Reading a minibinder interface on 4a-hydroxytetrahydrobiopterin dehydratase

How does a small protein cover an oily surface while also satisfying the polar groups around it? This site on a eumetazoan 4a-hydroxytetrahydrobiopterin dehydratase presents phenylalanines and methionines along a helical face, with charged side chains at one end and a strand alongside. The binder is a 74-residue miniprotein. All structures and binding outcomes here come from computation, and none has been measured.

Target sequence: MTISAIWRFTGSANTASHSQKVVMILNEQQRKQLLQPLINKGWKMVEGRDAIRKNLQFKNFSEAFGFMTQVAMCAEKMNHHPEWFNVYNKIEVTLSSHDVNGLSERDVELASYIEKLSN

Starting binder: QELLEPPRRRRLSADEAVAYMVSQVDAASDAYVSEEGGYLTLRVRKRGSREYLVFRLRSQDDGTYDVTVARYRD

The predicted pose of the binder on its target:
């Protein structure tokens, strides 16, 4: 067993969301305009998937947990949840949309919120 | 899965909910987040412990959260 596989979260998008937009995979223009800025801030494409991932490190577990809680509350209102891995002060967040098997505007929105919270 | 204490319920703002939950957890813990039956669930376990906390949150129309916390043992 590896330590890197301790916890993961995969949400369902079947519950009514705070925004009722139709979920669509990002087109090429949206990737250039919306996704590339996130890549520039340290998000990386996941090999073999249309998904983005970022590793975050906090001073301690309490700060990591507070951050996780804030992101999780936003995700609950959006009805769009990250895949999520935490060990102590470290968090790996992976975003993708199951509905379209790839990246959507909901992933961009949640990633942008994460950037706002974590600088 | 043995419930160790009666569940406690609170109605809290988003900021209050974060502060409350952070105050309840040990610094040497790990967390797991899931959605279950319309609730956001956070499970927190101190590493090496058989005990864990389960927080359940549901947002309300006024922007507050119903927060339940329970303590369990495996």
């Amino acid at each position: 067993m590896t330590i890197s596989a301790i916890w993961r979260f995969t949400g369902s998008a079947n519950t009514a969301s705070h925004s009722q937009k139709v979920v669509m995979i990002l087109n090429e223009q949206q990737r250039k305009q919306l996704l590339q800025p996130l890549i520039n801030k340290g998000w990386k494409m996941v090999e073999g998937r249309d998904a983005i991932r970022k590793n975050l490190q906090f001073k301690n577990f309490s700060e990591a947990f507070g951050f996780m809680t804030q992101v999780a509350m936003c995700a609950e209102k959006m009805n769009h949840h990250p895949e999520w891995f935490n060990v102590y002060n470290k968090i790996e967040v992976t975003l993708s949309s199951h509905d379209v098997n790839g990246l959507s505007e909901r992933d961009v929105e949640l990633a942008s919120y994460i950037e706002k919270l974590s600088n | 899965q043995e419930l160790l204490e009666p569940p406690r319920r609170r109605r809290l703002s988003a900021d209050e909910a974060v502060a409350y939950m952070v105050s309840q957890v040990d610094a040497a813990s790990d967390a797991y987040v899931s959605e279950e039956g319309g609730y956001l669930t956070l499970r927190v376990r101190k590493r090496g412990s058989r005990e864990y906390l389960v927080f359940r949150l549901r947002s309300q129309d006024d922007g507050t959260y119903d927060v339940t916390v329970a303590r369990y043992r495996d």

Each candidate is made from the parent, the best design so far, and compared with it. Target residues are always labelled as such; all others belong to the binder.

S34, on the binder's second strand, has no steady contact with the target. Would you expect S34V to destabilise the complex?

Prediction: No, stability likely stays about the same, and the parent is kept. Valine only grazes target A5, probably burying too little surface to matter.

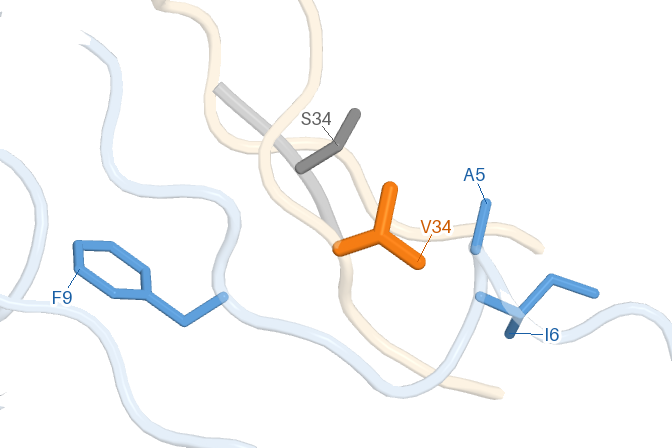
S34V near target A5, I6 and F9, with the old side chain gray, the new one orange and target residues blue. The close-ups each come from a single predicted structure, whose polar contacts are dashed; a bond that most other predictions lack is treated as absent in the text.

Loop residue V25 rests against target F61 and F65, while D30 on strand 2 hydrogen-bonds to the backbone of target Y88. What do V25M and D30V together do to complex formation?

Prediction: It is strongly disfavoured. The candidate has no reliable modelled pose, so crowding by methionine and loss of the hydrogen bond are only possible explanations.

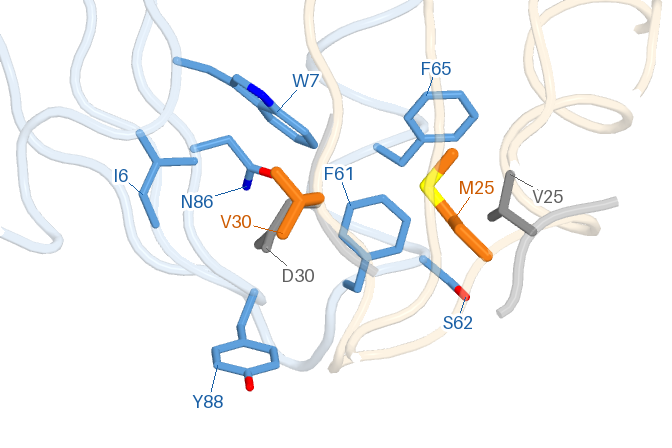
V25M and D30V laid onto the parent's pose, with target I6, W7, F61, S62, F65, N86 and Y88.

V18 on helix 1 contacts target T69, Q70 and M73. On strand 2, S29 meets target F61 and Y32 has no steady partner, while loop residue R47 lies against target Y88. Can a candidate with V18M, S29L, Y32F and R47N out-bind the parent?

Prediction: No, it falls far short. No dependable pose emerges, and the loss cannot be assigned to any one edit.

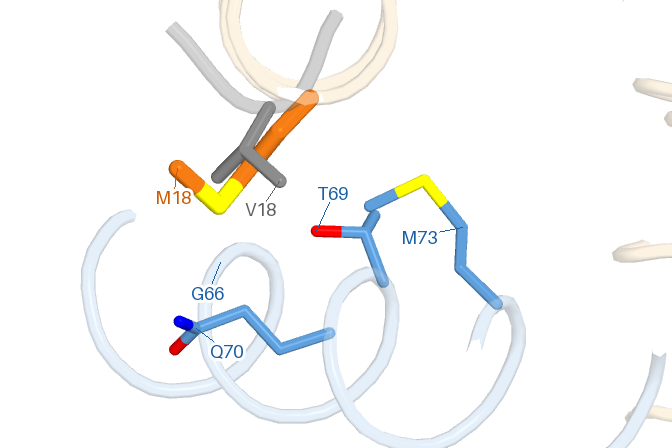
V18M with target G66, T69, Q70 and M73.

On strand 2, A31 sits against target F61 and F65 and makes a backbone hydrogen bond to target N86, V33 meets target W84, and S34 is unengaged. L57 on strand 4 touches target M73. How would you rate A31I, V33F, S34Y and L57W together: helps, hurts or neutral?

Prediction: Hurts, badly. The binder cannot be placed with confidence. All four side chains grow, so the sheet may become too bulky to lie against the target.

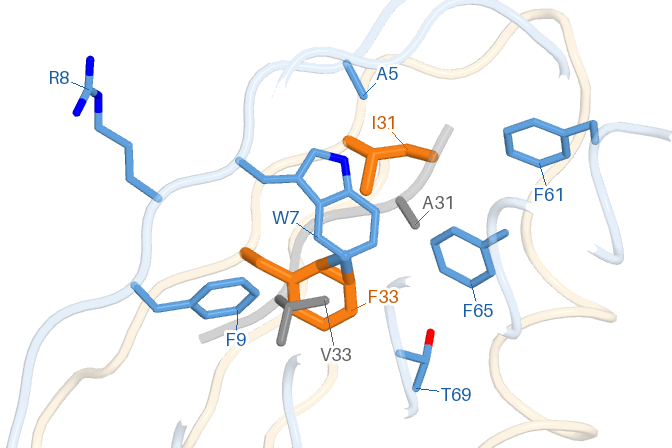
A31I and V33F with target A5, W7, R8, F9, F61, F65 and T69.

V22 on helix 1 lightly brushes target S62, F65 and G66. Is the V22M candidate expected to be a stronger binder than the parent?

Prediction: No, weaker. Its pose is uncertain, though one possibility is that the gap between the helices cannot hold a longer side chain.

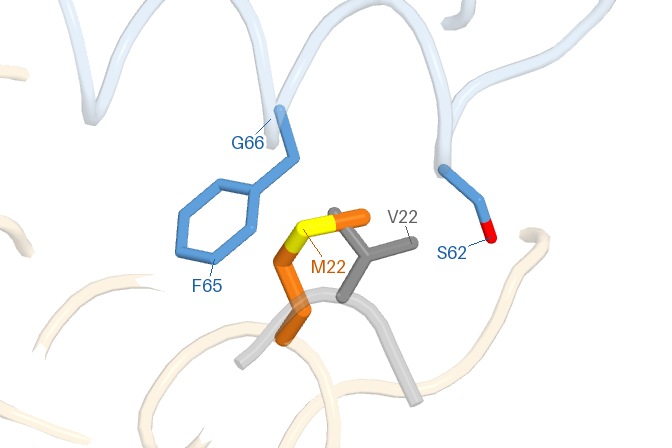
V22M with target S62, F65 and G66.

On strand 2, D30 hydrogen-bonds to the backbone of target Y88, and E35 touches and hydrogen-bonds to target H81. Would you expect D30W with E35R to destabilise the complex?

Prediction: No, the complex is likely much more stable, and this candidate becomes the parent. W30 lies against target S4, N86 and Y88. R35 contacts target F9, E76 and H81, forming a salt bridge with the glutamate. S29 gains a backbone hydrogen bond with target Y88, although S59 loses its bond to target E76. Replacing a negative charge with a positive one beside that glutamate plausibly helps, but the two edits are not separated here.

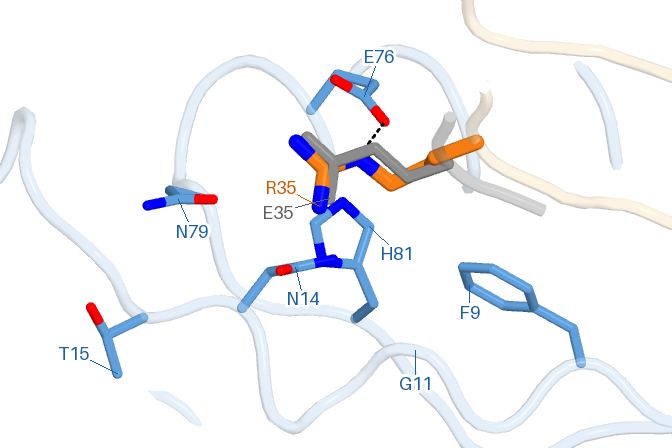
E35R with target F9, E76, N79 and H81.

A14 on helix 1 grazes target M73, and loop residue D26 has no steady contact. A31 nestles against target F61, F65 and M68, and R35 holds its salt bridge. How do A14G, D26P, A31I and R35L affect complex formation?

Prediction: It is strongly disfavoured. L35 keeps only target H81, while I31 retains both phenylalanines but loses target M68, and its backbone bond moves from target N86 to target A5. G14 and P26 make only glancing contacts. Lost reach at position 35 and a disturbed strand could both contribute.

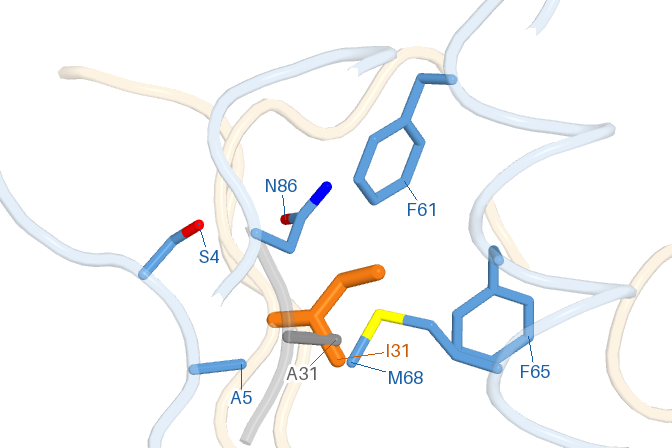
A31I with target S4, A5, F61, F65, M68 and N86.

On helix 1, A17 skims target M73 and V18 covers target G66, T69, Q70 and M73. Loop residue A28 brushes target Y88, and L40 on strand 3 sits on target A72, M73 and E76. Can a candidate with A17G, V18A, A28I and L40E out-bind the parent?

Prediction: No, it falls well short. G17 still skims the target, A18 hardly reaches it and I28 has no steady contact. E40 hydrogen-bonds to target H81 but leaves target M73. Thinner hydrophobic packing and a negative charge beside target E76 are both plausible costs.

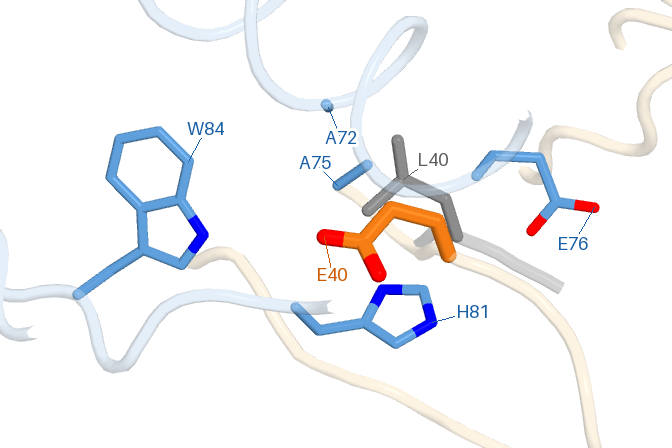
L40E with target A72, A75, E76, H81 and W84, the parent laid onto the new pose.

W30 contacts target S4, N86 and Y88, and R35 contacts target F9, E76 and H81. Does W30L with R35Q help, hurt or make no difference?

Prediction: It hurts. L30 lies against target I3, S4 and A5 instead. Q35 hydrogen-bonds to target E76 and H81, but this shorter, neutral side chain may replace arginine imperfectly. Either edit could be responsible.

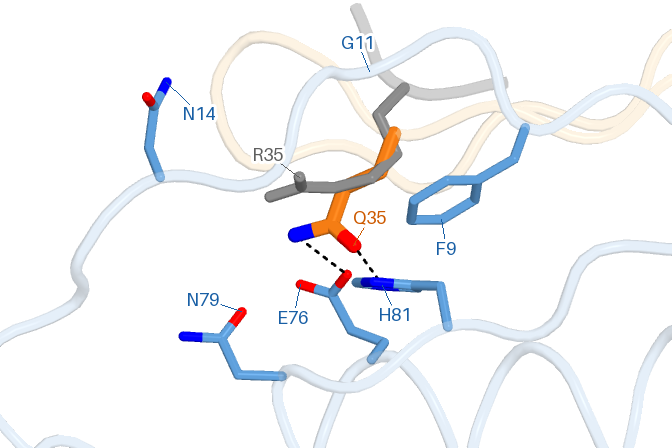
R35Q with target F9, E76, N79 and H81.

In this parent, Y32 on strand 2 leans on target W7. Is the Y32F candidate predicted to bind more strongly?

Prediction: No, far more weakly. F32 has no steady target contact. The missing hydroxyl may matter, but Y32 also lacks steady contact in the starting design, so contacts hardly explain so large a loss.

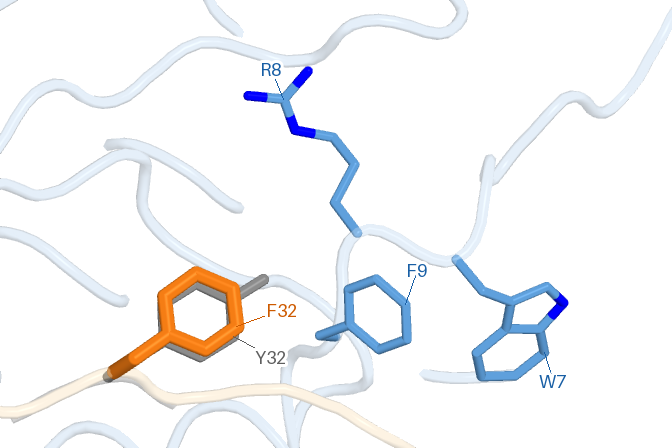
Y32F with target W7, R8 and F9.

A28 brushes target Y88, W30 covers target S4, N86 and Y88, and A31 makes its backbone bond to target N86. L42 on strand 3 rests on target F65 and T69. Would you expect A28D, W30D, A31P and L42F to destabilise the complex?

Prediction: Yes, likely by a wide margin. D28 has no steady partner, D30 just reaches target S4, and F42 exchanges target F65 for target W7. The backbone bonds to target N86 and Y88 both disappear. Proline lacks an amide hydrogen and suits strands poorly, making it one suspect among the four.

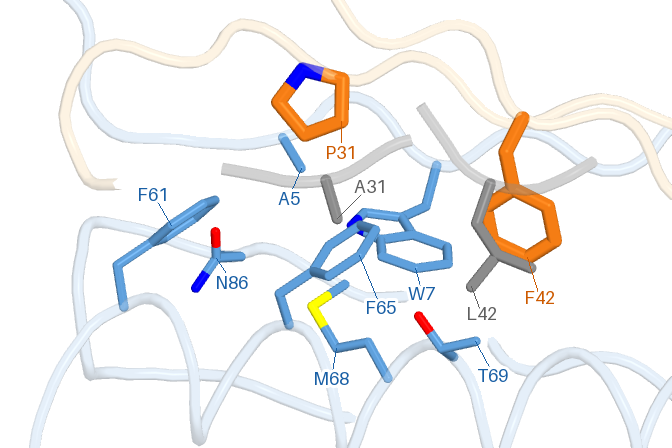
A31P and L42F with target A5, W7, F61, F65, M68, T69 and N86.

R35 spans target F9, E76 and H81, pairing its charge with the glutamate. What does R35A alone do to complex formation?

Prediction: It is strongly disfavoured. Alanine keeps only target F9, and S29 loses its backbone bond to target Y88. This single edit suggests that position 35 needs enough length to reach target E76 and H81.

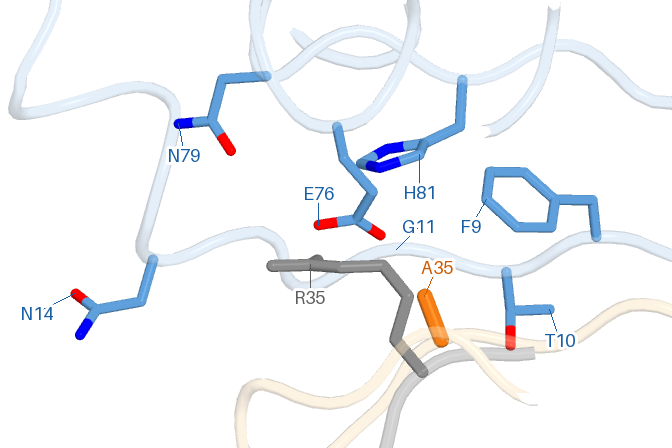
R35A with target F9, E76, N79 and H81.

S29 on strand 2 touches target F61 and pairs its backbone with that of target Y88. Can the S29D candidate out-bind the parent?

Prediction: Yes, it can, and it becomes the parent. D29 keeps the backbone bond and rests against target Y88. The pose shifts: A28 meets target F61, L57 regains target M73, and R35 hydrogen-bonds to target H81 while leaving target F9. The gain may come from this reseating more than from the charge.

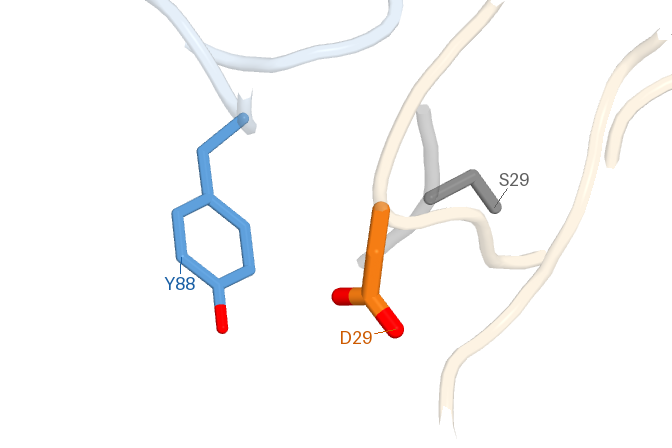
S29D with target Y88, the parent laid onto the new pose.

Y20 on helix 1, Y32 on strand 2 and S59 on strand 4 now have no steady target contacts, while D29 engages target Y88. How would you rate Y20W, D29S, Y32Q and S59R together: helps, hurts or neutral?

Prediction: Helps, and all four edits pass into the new parent. The restored S29 touches target F61 again and keeps its backbone bond, R59 lies against target K77, and W20 and Q32 make no steady contact. The longer side chain at 59 may extend the interface, but no edit can be credited alone.

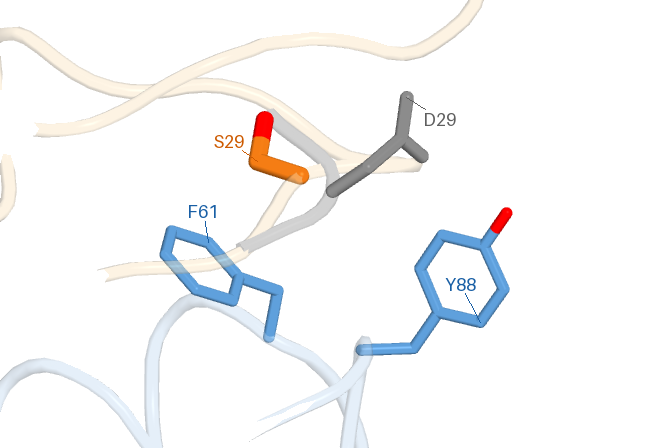
D29S with target F61 and Y88.

W30 now only skims target F61, N86, V87 and Y88. Is the W30S candidate expected to be a stronger binder than the parent?

Prediction: No, about equivalent, so W30 stays. Serine skims the same residues, which suggests that the large ring adds little in this pose.

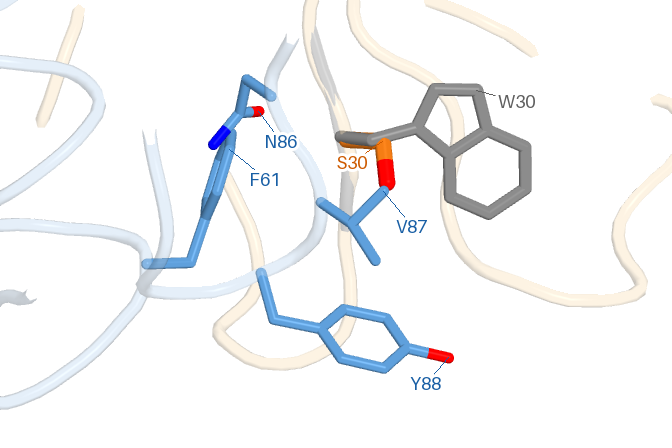
W30S with target F61, N86, V87 and Y88.

L40 on strand 3 still sits on target A72, M73 and E76. Would you expect L40Y to destabilise the complex?

Prediction: Yes, likely severely. Tyrosine contacts target A72, A75 and H81, hydrogen-bonding to the histidine, but gives up target M73 and E76. As with glutamate here, a new hydrogen bond seems a poor exchange for leucine's fit against the methionine.

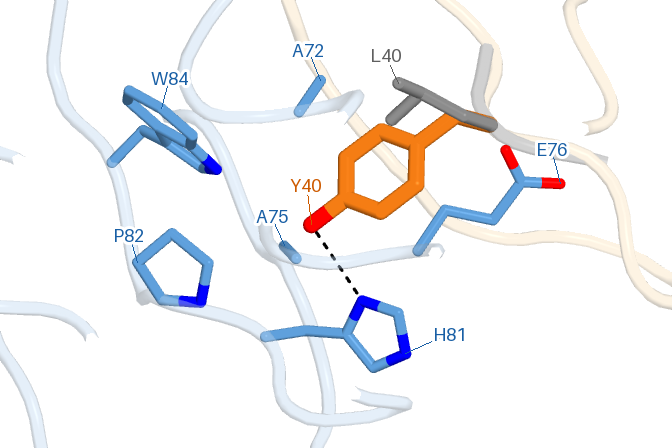
L40Y with target A72, A75, E76, H81, P82 and W84, the parent laid onto the new pose.

A28 grazes target Y88, while R35 makes a salt bridge with target E76 and a hydrogen bond to target H81. How do A28Q and R35M affect complex formation?

Prediction: It is essentially unaffected, and the parent stays. Q28 and W30 settle against target Y88, M35 still lies along target E76 and H81, and R59 takes over the salt bridge. Methionine's reach may suffice when these other contacts compensate.

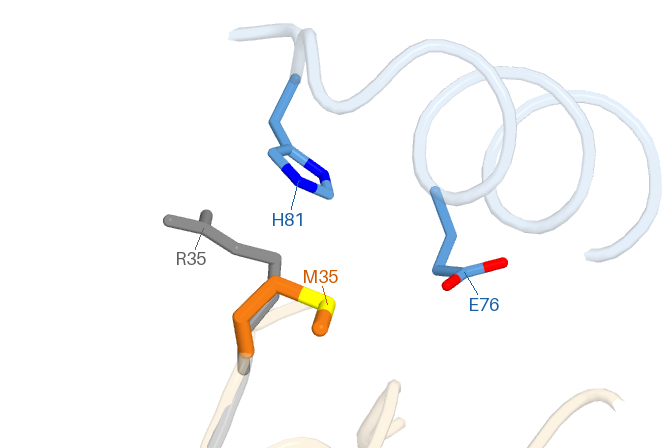
R35M with target E76 and H81.

Loop residue D26 makes only slight contact with target F61. Can the D26I candidate out-bind the parent?

Prediction: No, it falls far short. I26 has no steady contact, V22 loses target S62, A31 loses target M68, and the R35 hydrogen bond moves from target H81 to target N79. Aspartate may support a loop shape that isoleucine disturbs; its own target contact does not explain the loss.

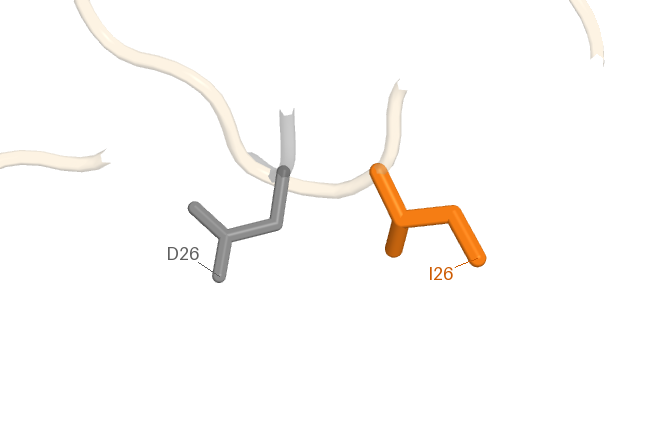
D26I, with no target residue close enough to be drawn.

The best design overall carries Y20W, D30W, Y32Q, E35R and S59R. It is predicted to bind far better than the start, with a confidently modelled interface.

Final binder: QELLEPPRRRRLSADEAVAWMVSQVDAASWAQVSREGGYLTLRVRKRGSREYLVFRLRRQDDGTYDVTVARYRD

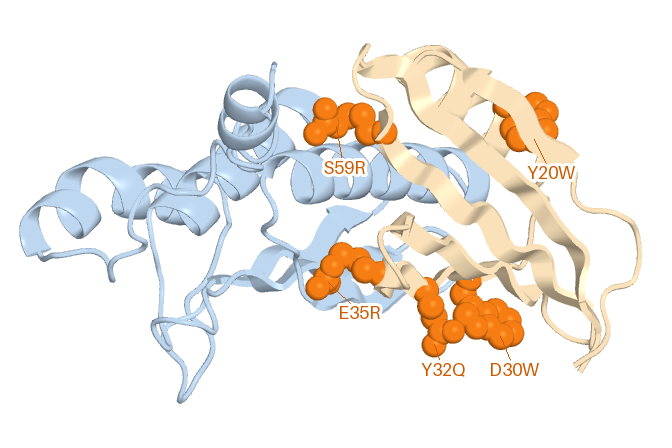
The final complex, with the target pale blue, the binder pale orange and side chains that differ from the start as orange spheres.

What does this target want from a binder? The predictions favour a close-fitting hydrophobic face. M21, V25, A31, L42, V44 and F55 cover the patch around target F61 and F65; V18, L40, L57 and Y65 surround target M73; and V33 meets target W84. Valine is preferred to methionine at 22, and leucine to tyrosine at 40. Positions 29 and 31 supply backbone hydrogen bonds to target Y88 and N86, with serine or aspartate accepted at 29. Alanine appears best at 31, although its alternatives come only alongside other edits.

At the polar edge, the predictions favour a long side chain at 35 that reaches target E76 and H81, with an arginine at 35 or possibly 59 to pair with the glutamate. Position 30 accepts tryptophan or serine in the final pose. The predictions argue against alanine at 35, phenylalanine at 32, isoleucine at 26 and trading the packing of L40 for a hydrogen bond. Less certainly, they also disfavour proline in strand 2 and enlarging several sheet residues at once.